The target is a DUF4087 domain-containing protein from an unclassified cyanobacterium: MNQKLIKTLGLWVGLMIFSGSPAYAVEKRCGWIDNPTPANWFLTDRNNTWTISAQGGYQAKGMDKIPDVTTGQFIKTNGNYGYACGCMNVTTDKRKKRIIQIQSFTQLKLNQCRTDRSLPPR

The starting design was a 64-residue minibinder: SEKEEILEILQDINDILSDSIKYLEKAIDEVEEDSEAEKSIVESLQELKEAFRKSHELYYEVKQ

A model of the two together, with the target as the first chain:
């Protein structure tokens, strides 16, 4: 293979990497807010299970927008960890199914998720 | 005891699930956008995240 082809392949690989991260619109997503362990948070809505944070490094921006969800409408599965029902205004990585940025959070009554047929049962 | 053996197995499962999620998220960077491979990885990730949640819930139910 000549040097022209090698340089062209390298340029195409670079372009593919940079074209994968466009600007993100804010979306409202509602469903189960799972915090089964200190470092792991998920949002399960009608479409996907979105990673908010995971042990080992990933963490969405704006985690401070999530209040203390444990003060009533919350199911404890391990001490102060468990799950709640909520809505979030977020930006998402749709390929990796991860929350990029949390803009706001509203906790809902558990029954709102329990009676939503688009959500898995809990 | 049998309880302690079950908890050790569940902890190993939890570690495997956590690592598998990380590996598949990285694998998305290696597949073509909107490909059948990407769709398969994303579906597997959704199932692994649910299994992770359930496995941790079971761990703490057994521990009680």
């Amino acid at each position: 293979m000549n040097q022209k082809l090698i340089k062209t392949l390298g340029l195409w690989v670079g372009l593919m990497i940079f074209s994968g991260s466009p600007a993100y619109a804010v979306e409202k997503r509602c469903g189960w807010i799972d915090n089964p362990t200190p470092a792991n948070w998920f949002l399960t809505d009608r479409n996907n299970t979105w990673t908010i944070s995971a042990q080992g490094g990933y963490q969405a921006k704006g985690m401070d927008k999530i209040p203390d969800v444990t003060t009533g409408q919350f199911i404890k599965t391990n001490g102060n960890y468990g799950y709640a029902c909520g809505c979030m205004n977020v930006t998402t990585d749709k390929r990796k199914k991860r929350i990029i940025q949390i803009q706001s959070f509203t906790q809902l009554k558990l029954n709102q998720c329990r009676t939503d047929r688009s959500l898995p049962p809990r | 005891s049998e309880k302690e053996e079950i908890l050790e197995i569940l902890q190993d499962i939890n570690d495997i699930l956590s690592d598998s999620i990380k590996y598949l998220e990285k694998a998305i960077d290696e597949v073509e956008e909107d490909s059948e491979a990407e769709k398969s990885i994303v579906e597997s990730l959704q199932e692994l995240k649910e299994a992770f949640r359930k496995s941790h819930e079971l761990y703490y139910e057994v521990k009680q």

The binder's two helices and connecting loop lay against a surface of target strands and loops. At one end of the site were the target's basic R95, K96, K97 and R98. Its F42, T49 and T51 formed the middle, and its P36, T37, T77 and N78 lay toward the other end. All structures here are predictions, and every verdict on binding was computed from them, not measured.

The first variant was H56F, at a second-helix histidine that rested on the target's T37. Predicted affinity stayed about the same, so the starting design was kept. The phenylalanine touched the target's P36 as well, but a salt bridge to target R122 disappeared elsewhere.

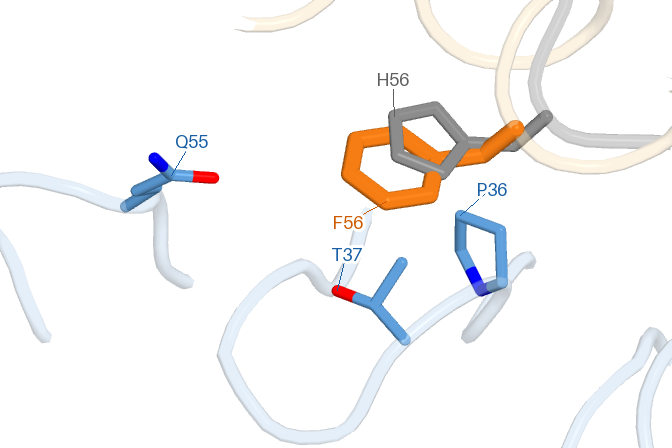
H56F beside target P36, T37 and Q55, with the old side chain gray, the new one orange and target residues blue. In every panel, a dashed line is a polar contact in that particular model; some don't hold up in repeat predictions, and the text doesn't count them.

K49N+F52K altered the middle of that helix. K49 had lain against the target's F42 and T49 and hydrogen-bonded to its T51 and backbone, while F52 had touched target N40 and F42. By the model, this variant was less likely to bind, and it was dropped. No reliable pose emerged, though shortening one side chain and swapping a ring for a charge may have weakened the central packing.

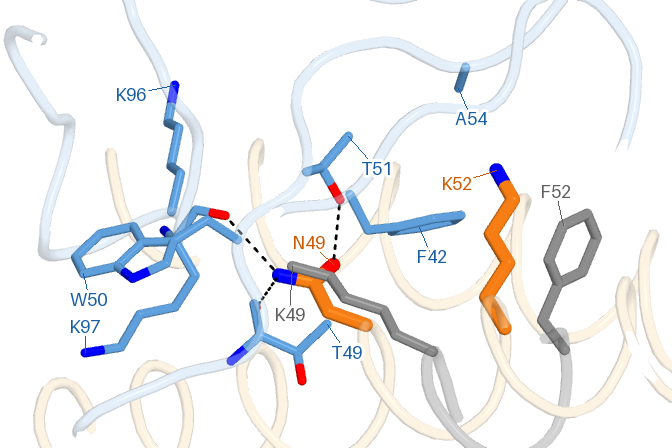
K49N+F52K with target F42, T49, T51 and K97.

Q11H+E25M changed the first helix, where Q11 had no steady partner and E25 formed a salt bridge with the target's R98. Predicted affinity was much higher, making this the best design so far. H11 also lacked a steady contact, but M25 settled against target T51 and Y58, while the binder's D29 took over the bridge to R98. Methionine probably added nonpolar packing at little electrostatic cost, though the two changes were not tested separately.

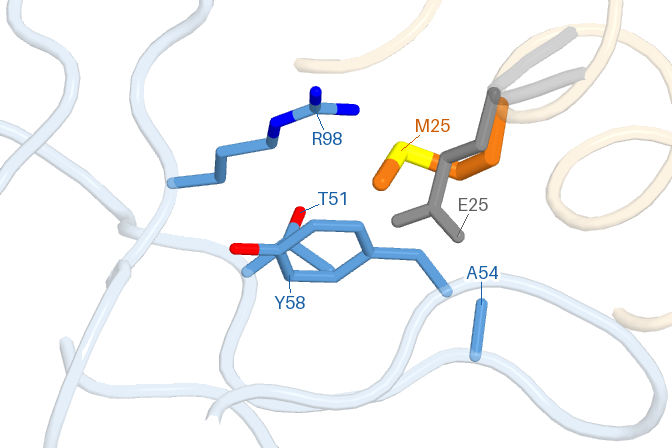
E25M near target T51, Y58 and R98, with the old binder laid onto the new pose.

H56Q replaced the histidine, which now touched both P36 and T37 of the target. The change was expected to help and was carried forward. Glutamine hydrogen-bonded to the target's T77 and the backbone of its P36, suggesting that a flexible amide suits the gap between these loops.

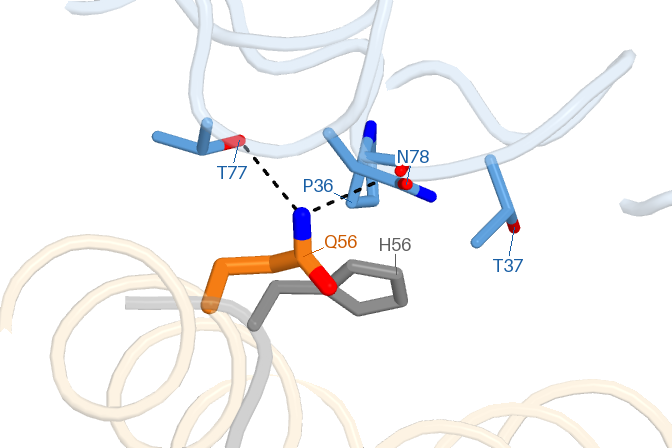
H56Q among target P36, T37, T77 and N78.

Next came F52W, enlarging a ring that sat against the target's P36, T37, N40 and F42. It was predicted to destabilize the complex badly, and phenylalanine stayed. Tryptophan touched the same four residues, but the binder's S18 lost a hydrogen bond to target Q55 and its Y59 left target N78. The bulkier ring may have pushed neighboring contacts apart.

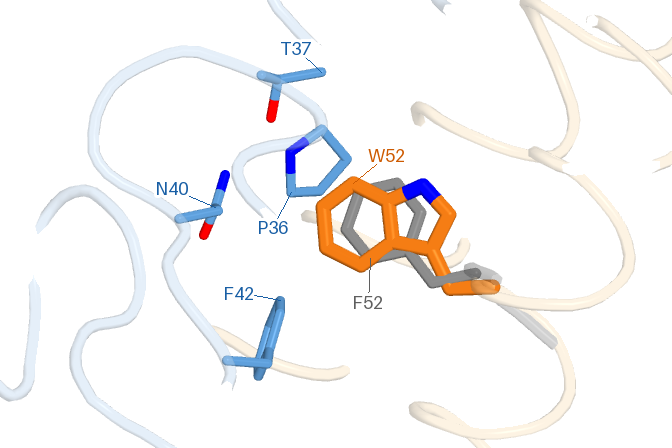
F52W against target P36, T37, N40 and F42.

K49Q+Y59F involved the lysine over the target's F42, T49 and T51 and the tyrosine against its N78. The pair was expected to enhance affinity and became the best design so far. Q49 kept the packing and the hydrogen bond to T51, while F59 reached target T77 as well as N78. Removing a positive charge near the target's K97 may have helped, but neither change can be credited alone.

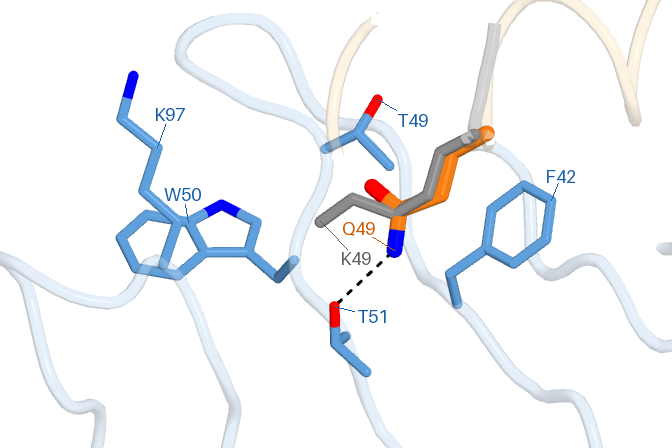
K49Q with target F42, T49, T51 and K97.

In I21Y+D29N, the first-helix isoleucine had only grazed the target's A54, and the aspartate had paired with its R98. Predicted affinity fell steeply, and the variant was set aside. The model could not place it with confidence. Losing the charge pair or crowding the interface with tyrosine could each be responsible.

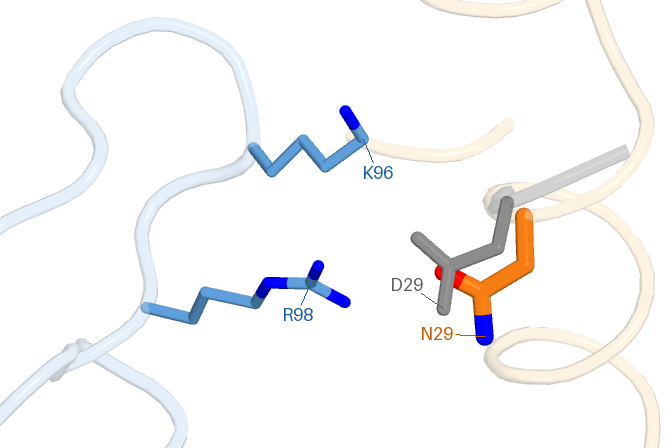
D29N near target K96 and R98, with the variant laid onto the earlier design's pose.

R53Q+F59H replaced an arginine that hydrogen-bonded to the target's T44 and sat near its like-charged R122, along with the ring on target T77 and N78. The model saw no real difference, so neither was adopted. Q53 still touched R122, and H59 kept both ring contacts. Any relief from repulsion may have been offset by losing the T44 bond and the salt bridge from binder E57 to R122.

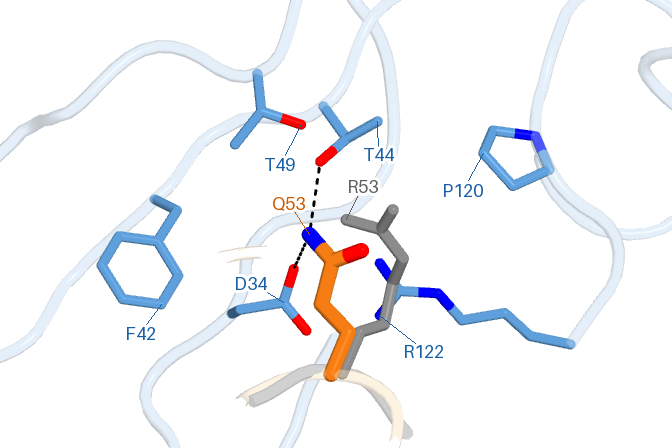
R53Q with target D34, T44 and R122.

K26V+K63Q swapped two peripheral lysines, one brushing the target's G56 and the other its loop from T77 to G79. This variant was about as likely to bind, by the model, and was not kept. V26 had no steady partner, and Q63 hydrogen-bonded to the target's T77 backbone. A bond so near the binder's end may be too exposed to add much.

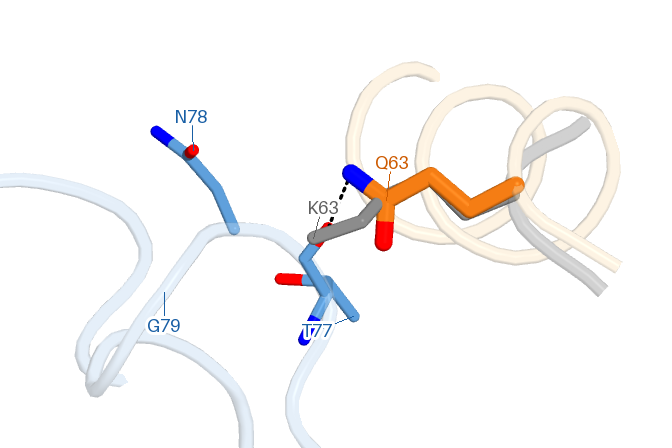
K63Q beside target T77, N78 and G79.

E38D shortened a second-helix glutamate that formed salt bridges with the target's R95 and K96. It was expected to reduce affinity sharply and was discarded. Aspartate held R95 but lost K96, as did the binder's nearby V42. The charge was unchanged, so the extra reach of glutamate probably mattered.

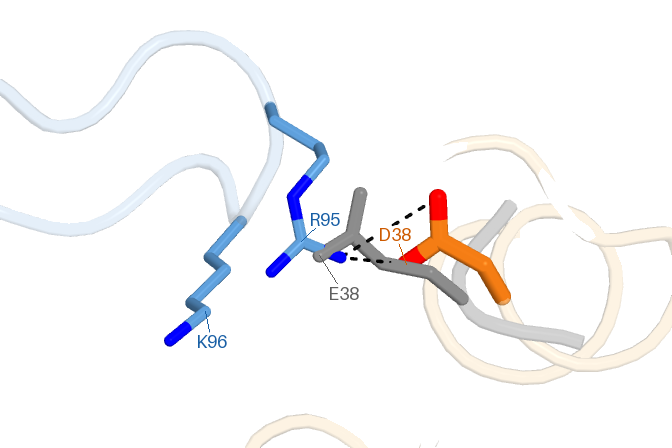
E38D with target R95 and K96.

E38D+Q56L combined that shortening with a change to the glutamine, which now packed on the target's P36 and T77. Predicted affinity was again far below that of the best design so far, which stood. The pose shifted, D38 bridged only to target R95, and L56 touched only target P36. Since E38D alone was already predicted to be very costly, leucine's share is unclear.

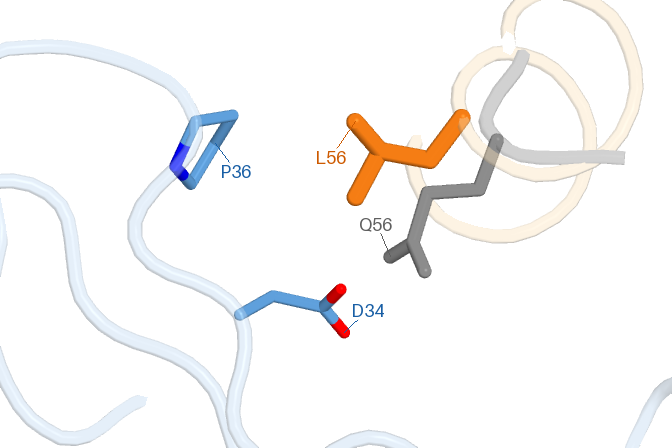
Q56L near target D34 and P36, with the old binder laid onto the new pose.

D34S+E57D changed a loop aspartate resting on the target's R95 and a second-helix glutamate that engaged its Y83 and R122. Predicted affinity hardly moved, and the pair was left behind. S34 only skimmed R95, and D57 kept the R122 salt bridge but lost Y83. Those weakened contacts may be dispensable, or new ones from the binder's R53 may have compensated.

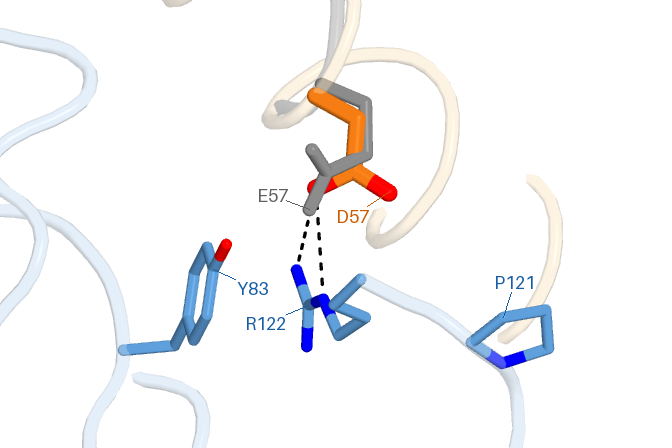
E57D near target Y83, P121 and R122.

Q56V put a short, branched side chain in place of the glutamine between the target's P36 and T77. This was expected to hurt, so glutamine remained. Valine touched target P36 and N78 but not T77, and the binder's N14 and S18 lost contacts with target T37 and Q55. Valine probably spans the gap poorly, and it is also less comfortable in a helix.

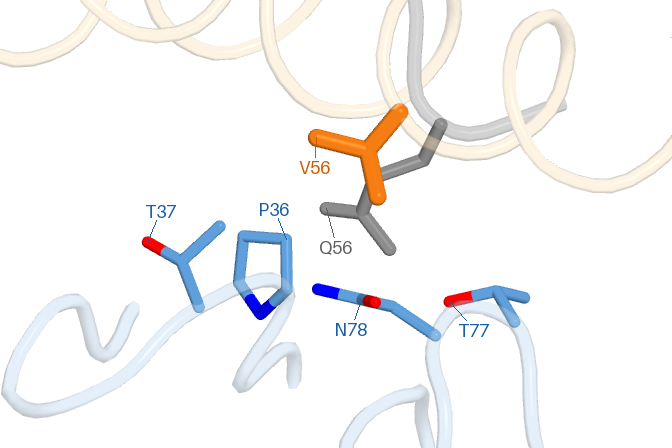
Q56V among target P36, T37, T77 and N78, with the old binder laid onto the new pose.

M25Q+F52L altered the methionine on the target's T51, A54 and Y58 and the phenylalanine on its P36, T37, N40 and F42. The model judged the variant less likely to bind, and it went no further. Q25 hydrogen-bonded to target T51 and R98 but left Y58, while L52 kept only P36 and F42. The new bonds apparently did not repay the lost packing, though either change could account for the drop.

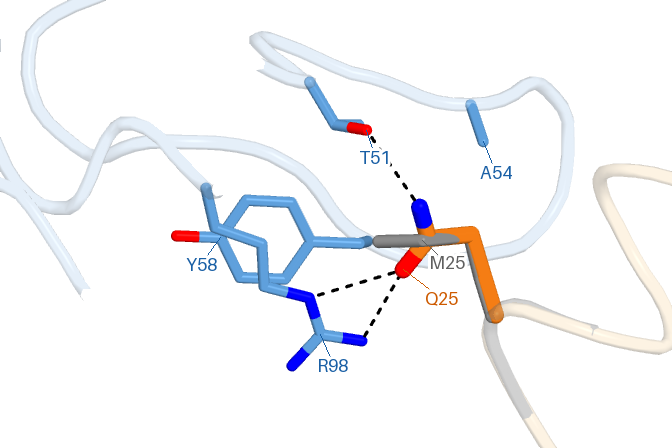
M25Q with target T51, A54, Y58 and R98.

V42N+Q49S changed a valine lying against the target's K96 and K97 and the glutamine over its F42, T49 and T51. The pair was predicted to destabilize the complex severely and was rejected. With no dependable pose, the cause is uncertain. Asparagine may pack poorly on the lysines' carbon chains, and serine may be too short to reach T51.

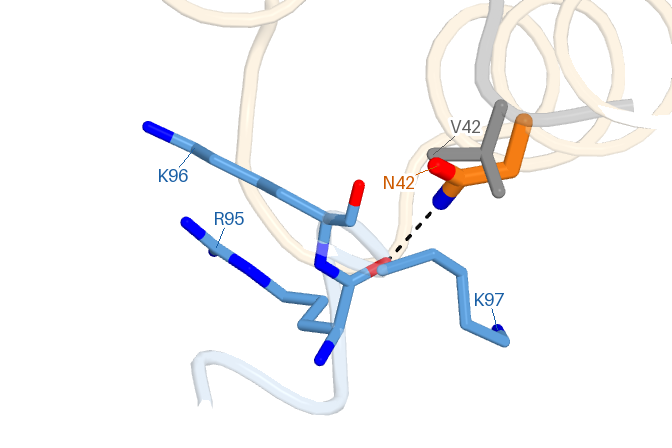
V42N beside target R95, K96 and K97.

Q46E added a charge where the second-helix glutamine hydrogen-bonded to the backbone of the target's T49. Predicted affinity was lower, so the change was not retained. Glutamate gained a salt bridge with target K97, but the backbone bond vanished, and the binder's E57 lost target Y83 and R122. Unlike glutamine, a charged glutamate cannot donate a hydrogen bond, which may explain the poor trade.

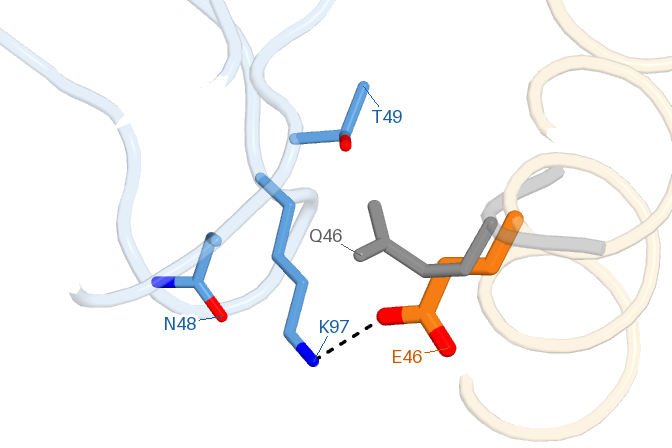
Q46E near target N48, T49 and K97.

The best design overall carried Q11H+E25M+K49Q+H56Q+Y59F, with a confidently modelled interface and far higher predicted affinity than the start: SEKEEILEILHDINDILSDSIKYLMKAIDEVEEDSEAEKSIVESLQELQEAFRKSQELFYEVKQ

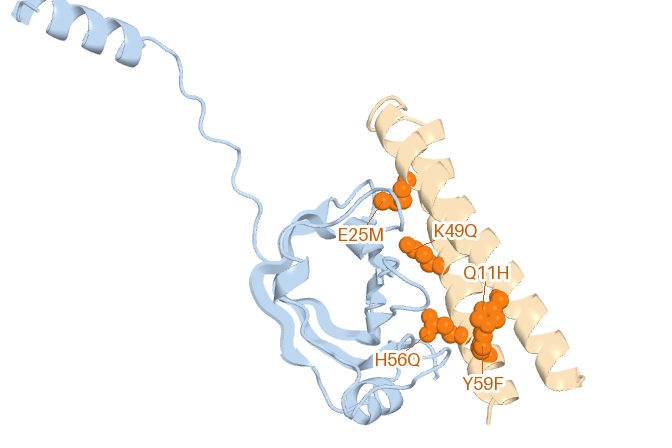
The final complex, with the target pale blue, the binder pale orange and side chains that differ from the start as orange spheres.

For this target, the predictions favor acidic side chains facing the basic patch, above all a glutamate at binder position 38, long enough to reach both target R95 and K96. In the middle they favor phenylalanine at 52, against target P36 and F42. Glutamine is preferred at 46, by the target's T49 backbone, and at 56, between its P36 and T77.

On the weaker evidence of paired changes, they also support methionine at binder position 25 over target T51 and Y58, aspartate at 29 by target R98, valine at 42 against the target's lysines, and glutamine at 49 reaching its T51. Binder positions 26, 34, 53, 57, 59 and 63 appeared more forgiving.

The changes to avoid, by the model, are aspartate at 38, tryptophan at 52, valine at 56 and glutamate at 46. Even here, beside a strongly basic patch, a new salt bridge did not guarantee higher predicted affinity.